The site on this target, a Clostridium acyl carrier-related protein from a peptide maturation system, posed a problem of mixed chemistry. Its largely helical surface set hydrophobic side chains beside charged ones, so a binder had to cover nonpolar surface without stranding polar groups.

Target sequence: MKSSIINNIFIRRTGIDFQKNIQLQNVSLLGEQIGIKPRDLVLILFDIEKEMGISVSADYINVGKFNTYENILKCIDE

Starting nanobody sequence: QVQLVESGGGLVQAGDSLRLSCAASGRTSSDLLMAWFRQAPGKEREFVAAILGDPDYAYYADSVRGRFTISKDNAKNTVNLRMNSLKSEDTAIYYCAAADLETTFLGFKESSYTYWGQGTQVTVSS

Predicted structure:
Amino acid sequence: MKSSIINNIFIRRTGIDFQKNIQLQNVSLLGEQIGIKPRDLVLILFDIEKEMGISVSADYINVGKFNTYENILKCIDE
Amino acid sequence: QVQLVESGGGLVQAGDSLRLSCAASGRTSSDLLMAWFRQAPGKEREFVAAILGDPDYAYYADSVRGRFTISKDNAKNTVNLRMNSLKSEDTAIYYCAAADLETTFLGFKESSYTYWGQGTQVTVSS
Repeated sequence: MKSSIINNIFIRRTGIDFQKNIQLQNVSLLGEQIGIKPRDLVLILFDIEKEMGISVSADYINVGKFNTYENILKCIDE
Repeated sequence: QVQLVESGGGLVQAGDSLRLSCAASGRTSSDLLMAWFRQAPGKEREFVAAILGDPDYAYYADSVRGRFTISKDNAKNTVNLRMNSLKSEDTAIYYCAAADLETTFLGFKESSYTYWGQGTQVTVSS
């Protein structure tokens, strides 16, 4: 399923199971509370594209919608 | 700290192929996201393609997807853009750029990139 693929990518890249930590789904990934590096966010993007066989729109990324678990799910699940 | 020099531009006919190269020197690392941008006359500079190189991940603007291929030669420390099926709309100055992913990522837009080459002209006649 798309959401389990995404959740597994996030576990691998962040160490957080966002399906078990719902309160973190709206928290900025680059912010202090989660604190991933910018490289990790780029790797998440590429992992999603490779493992799901999709192309994520640069418009979504460039307007800042690639910033939280929830927003990334919405971006992909259109 | 990172110097970028483009080469390979020129005048070609629609339907032709062309290969651009970008040589990187100075402090280079696997944390650099390398990219090509282009600027057509009277337009803003726009994103074309990016590559991380290790892992070998690439991202393309929709307008070039399927026609352009970005690649990185880690041994020569060069990034290449192979441009197939060229159109007059591809006429532009092409710039090599690099972003240090230790410090920032603001998307594939121009403001994410700290290091820039001087540009190479590509002209596609119809």

All structures and binding outcomes here were computed, and none was measured. Residues are numbered sequentially along each chain, without an antibody scheme. Each mutant was compared with the parent, the best design up to that point.

Carrying Y59F+E102D+L106F, the binder was predicted to bind about as well as the parent, which was retained. In CDR2, Tyr59 had packed on target Phe46, Glu49 and Ala58 and hydrogen-bonded to the backbone of Val56 and Ala58. Phe59 traded those bonds for packing on target Val56 and Ile61, perhaps an even exchange. In CDR3, Asp102 found no steady partner and Phe106 only grazed target Ile61.

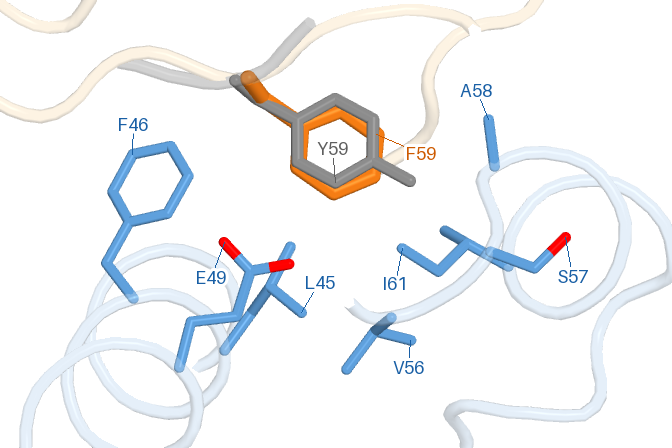
Y59F beside target Phe46, Glu49, Val56, Ala58 and Ile61, with the old side chain gray, the new one orange and target residues blue. Only one of the repeated predictions is pictured each time, with dashes for its possible hydrogen bonds; the description keeps to bonds found in a majority of the models.

With D31Q+Y59N+T104I, predicted binding fell sharply, and no reliable complex emerged. The swaps removed the charge that paired CDR1 Asp31 with target Arg39, took away the ring at binder position 59, and altered Thr104 near target Pro38. Either of the first two could have been costly.

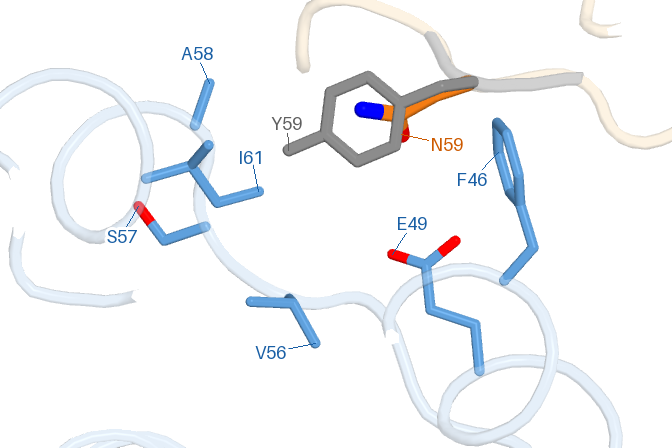
Y59N, laid onto the parent's pose, near target Phe46, Glu49 and Ala58.

The effect of A58G+Y59F+L101V was to strengthen modelled binding greatly, and this mutant became the parent. Phe59 lost the hydroxyl's bonds but added packing on target Leu45 and Val56. In CDR3, Val101 gave up target Val42 while keeping the backbone hydrogen bond to Arg39. Binder Gly58 made little contact, but neighbouring Tyr57 moved its hydrogen bond from target Asp47 to Glu49. Glycine may have let CDR2 settle differently, although no swap could be credited alone.

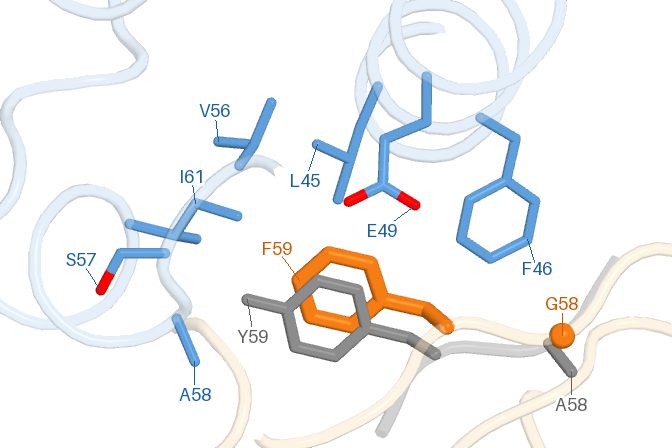
Y59F and A58G near target Leu45, Phe46, Glu49 and Val56.

As a result of F59M+G107L+F108V, much predicted affinity was lost. Met59 reached target Ile61 but left Val56 and Ala58, and Leu107 also packed on Ile61. In CDR3, Val108 kept only target Ala58, losing the phenylalanine's packing on Leu45 and Ile61 and its backbone bond to Asn62. The new aliphatic contacts apparently did not replace two rings.

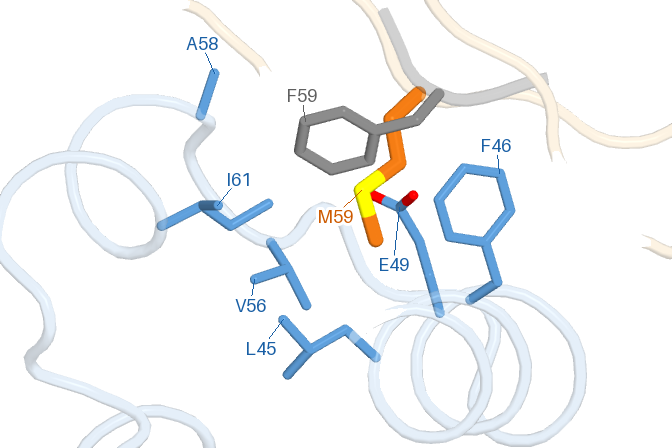
F59M against target Leu45, Phe46, Glu49 and Ile61.

The L52M+K109A mutant was predicted to bind worse than the parent. In CDR2, Met52 kept the leucine's packing on target Arg39 and Leu43 and added Val42. In CDR3, Ala109 lost the lysine's packing and hydrogen bond at target Asn62, and framework Arg65 lost a salt bridge to target Glu49. These losses seemed the likelier cause.

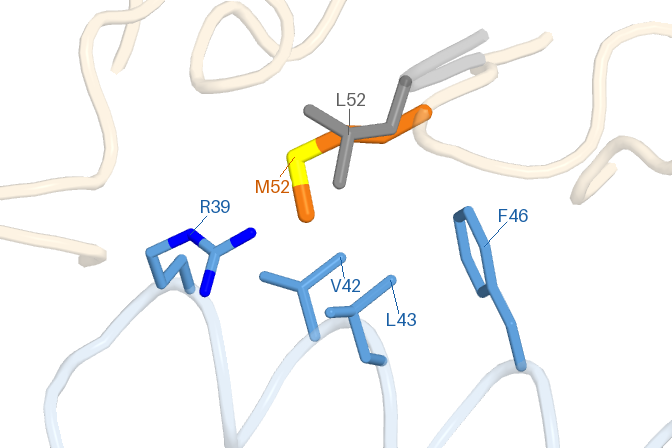
L52M near target Arg39, Val42 and Leu43.

Once S30T+L52I+E102Y was introduced, binding was expected to decrease steeply. Ile52 left target Arg39 and Leu43 for Phe46, Tyr102 packed on target Lys37, and CDR1 Thr30 made no steady contact. Binder Lys109 also lost its bond to target Asn62, suggesting a disturbance beyond the swapped positions.

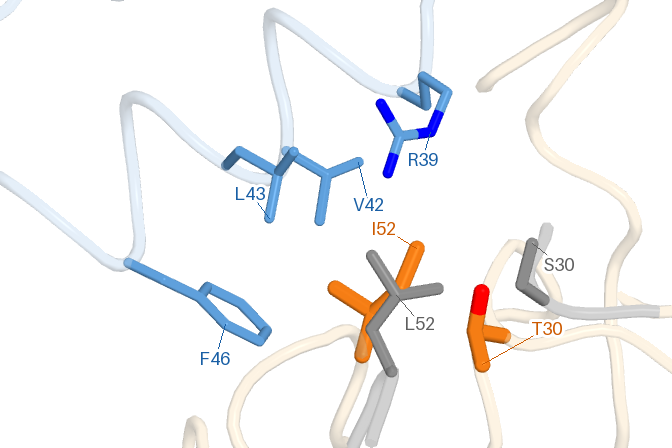
L52I and S30T with target Arg39, Leu43 and Phe46.

G58A+F59G greatly weakened predicted binding and left no dependable pose. It restored the binder's original Ala58 and deleted the ring that had covered target Leu45, Phe46, Glu49, Val56 and Ala58. Losing that cover was the more plausible cause, though the swaps were not separated.

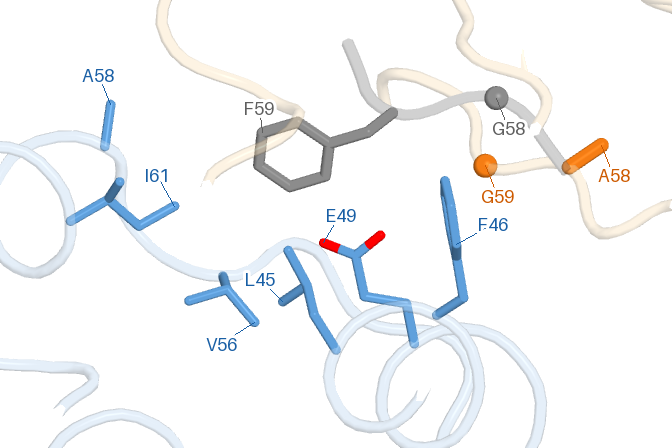
F59G and G58A facing target Leu45, Phe46, Val56 and Ala58.

Through E102D, predicted affinity was gained, and the mutant became the parent. Glu102 had only brushed target Pro38, whereas Asp102 formed a salt bridge with Arg39; binder Asp31 exchanged its own bridge to that arginine for a backbone hydrogen bond. The shorter side chain probably placed the carboxylate better. Asp102 had found no partner in the first mutant, so its value appeared to depend on context.

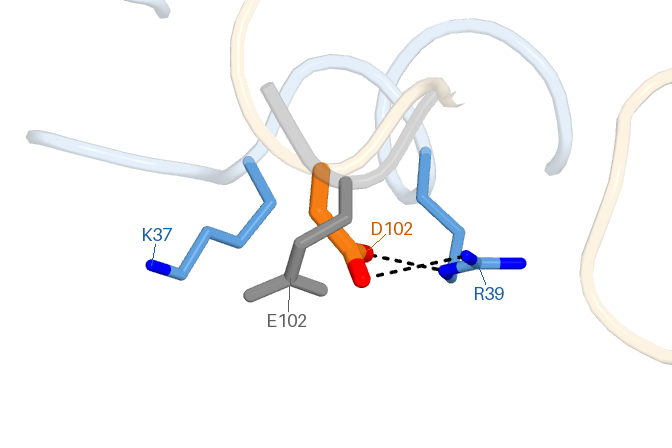
E102D beside target Lys37 and Arg39.

Carrying L52V, the binder was modelled as binding worse than the parent. Leu52 had packed on target Val42 and Leu43, whereas Val52 packed only on Phe46, as isoleucine had. Branching next to the backbone seemed poorly suited to reaching Leu43.

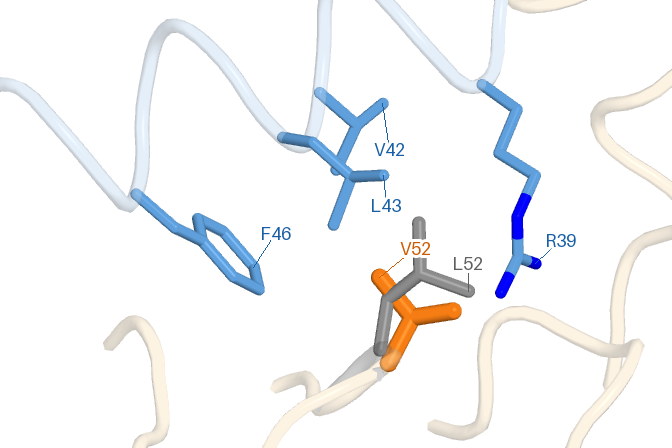
L52V near target Val42, Leu43 and Phe46.

With L33F+D54Y+V101I, expected binding dropped far below the parent's, and no credible complex was obtained. Tyr54 could not keep CDR2 Asp54's salt bridge to target Lys50. The other swaps added bulk at binder Leu33, near target Val42 and Phe46, and at Val101, against target Pro38 and Arg39. Lost charge pairing or crowding could have been responsible.

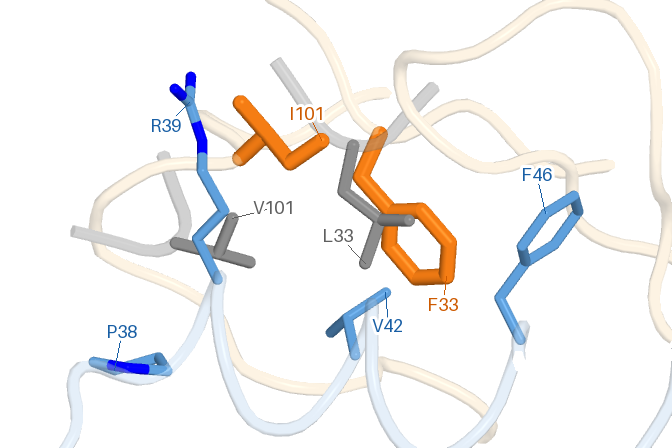
V101I and L33F near target Pro38, Arg39, Val42 and Phe46.

The computed effect of L33N+F59N+T103I was to weaken binding severely, again without a trustworthy pose. Binder Leu33 and Thr103 had made only marginal contact, so suspicion fell on Asn59, a small polar amide replacing a well-packed ring.

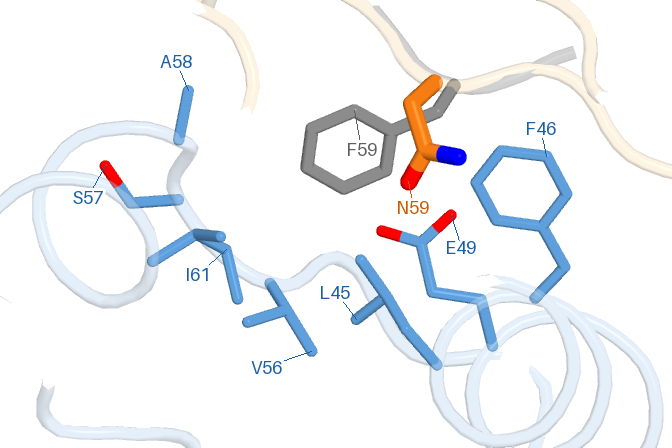
F59N, laid onto the parent's pose, facing target Leu45, Phe46 and Val56.

As a result of T104F+L106F, predicted affinity rose, and both swaps were carried into a new parent. Thr104 and Leu106 had hardly reached the target. Phe104 now packed on target Pro38 and Val42, and Phe106 on Leu41, Val42, Ile61 and Phe66, while binder Phe105 left Val42 and Asp31 regained its salt bridge. The rings probably buried more hydrophobic surface. Phe106 had made little contact in the first mutant, so it may have needed Phe104 or the intervening swaps.

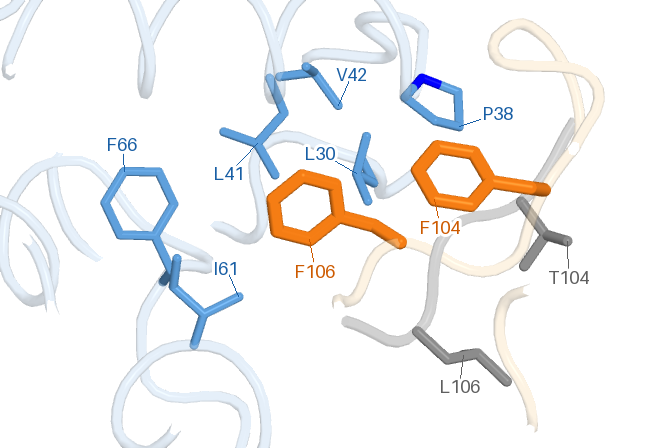
L106F and T104F against target Pro38, Leu41, Val42, Ile61 and Phe66.

Bearing S30G+Y57L+F106E, the binder was predicted to bind far worse than the parent. Glu106 made no steady contact, as might be expected of a charge facing a hydrophobic patch. Leu57 kept target Phe46 but lost the tyrosine's packing on Lys50 and bond to Glu49, and Gly30 did not engage. Binder Val101 and Asp102 also lost their polar links to target Arg39.

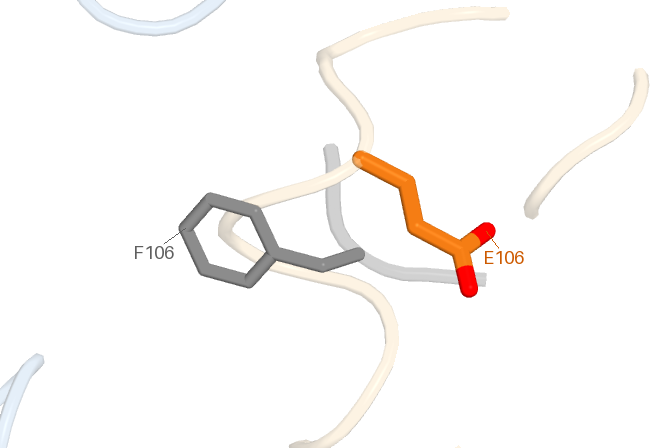
F106E, with the old binder laid onto the new pose and no target residue close enough to draw.

Once G107Y was made, binding was expected to decrease sharply, and no pose could be assigned with confidence. Gly107 had lain in light contact with target Ile61 and Asn62. Tyrosine may have crowded them or disfavoured a CDR3 conformation that glycine allowed; either would fit the poor showing of the mutant containing Leu107.

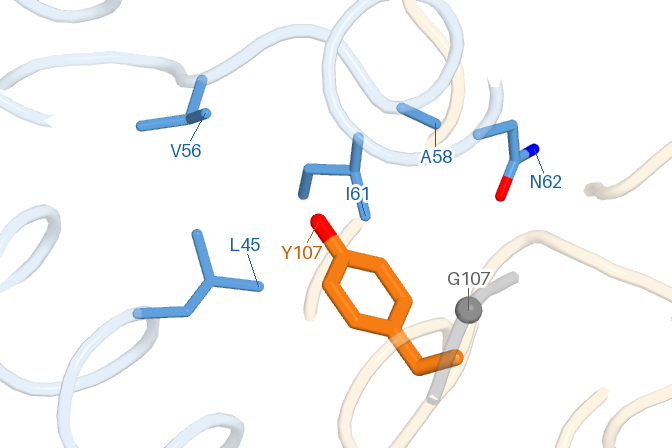
G107Y, laid onto the parent's pose, near target Ile61 and Asn62.

F59Y+V101L+S111E weakened modelled binding. Tyr59 recovered its hydrogen bonds to the target backbone but lost packing on Val56 and Ile61. Leu101 still packed on target Arg39 but lost the backbone bond, and binder position 111 stayed out of contact. The recovered bonds apparently did not offset these changes.

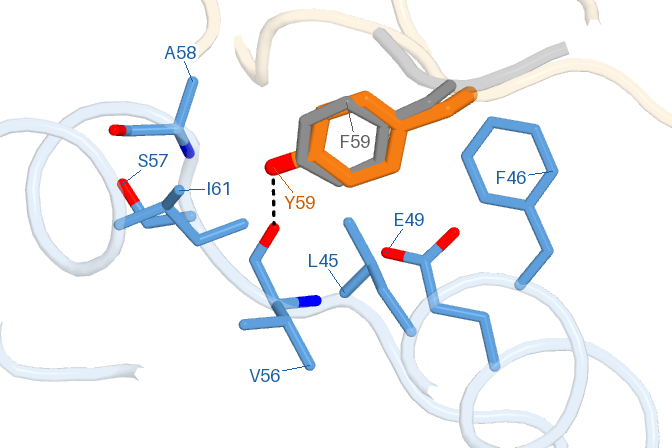
F59Y beside target Phe46, Val56, Ala58 and Ile61.

Through F59I, a large share of predicted affinity was lost. Ile59 kept target Leu45, Phe46 and Glu49 but no longer reached Val56, Ala58 or Ile61, and binder Tyr57 and Arg65 each lost a hydrogen bond. This lone swap suggested that the position needed the breadth of a ring as well as hydrophobicity.

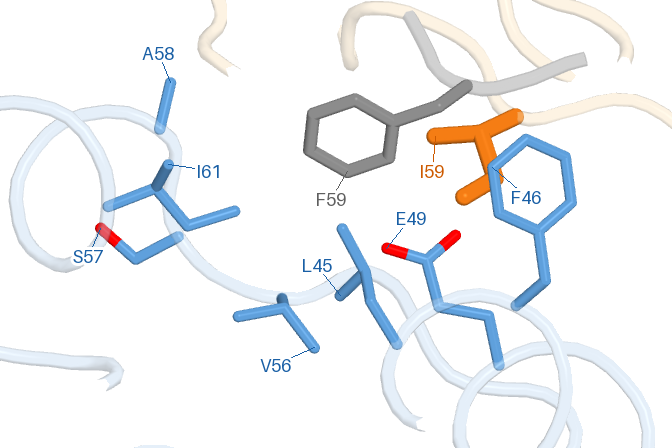
F59I with target Leu45, Phe46, Glu49, Val56, Ala58 and Ile61.

The best design overall carried A58G+Y59F+L101V+E102D+T104F+L106F. It had a confidently modelled interface and was predicted to bind far better than the starting nanobody.

Final sequence: QVQLVESGGGLVQAGDSLRLSCAASGRTSSDLLMAWFRQAPGKEREFVAAILGDPDYGFYADSVRGRFTISKDNAKNTVNLRMNSLKSEDTAIYYCAAADVDTFFFGFKESSYTYWGQGTQVTVSS

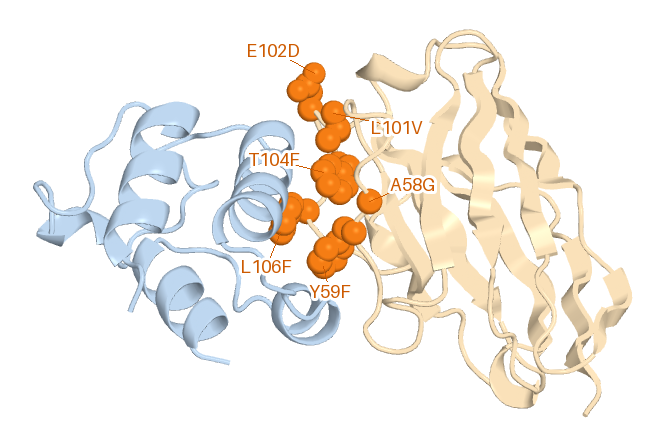
The final complex, with the target pale blue, the binder pale orange and side chains that differ from the start as orange spheres.

The predictions favoured aromatic cover of the target's hydrophobic surface: binder Phe59 over Leu45, Phe46, Val56 and Ile61, Phe104 on Pro38 and Val42, Phe106 on Leu41, Val42, Ile61 and Phe66, and Phe108 on Leu45 and Ile61. Binder Leu52 suited target Val42 and Leu43. Around this core, the best model matched target Arg39 with binder Asp31, Asp102 and the Val101 backbone, Lys50 with Asp54, Glu49 with Tyr57 and Arg65, and Asn62 with Lys109.

Single swaps argued against isoleucine at binder position 59, valine at 52 and a bulky ring in place of Gly107. Combined swaps, less conclusively, supported Gly58 and Val101 in the binder and argued against a small or polar residue at 59, a charge at 106, and removing the partners of the target's charged residues.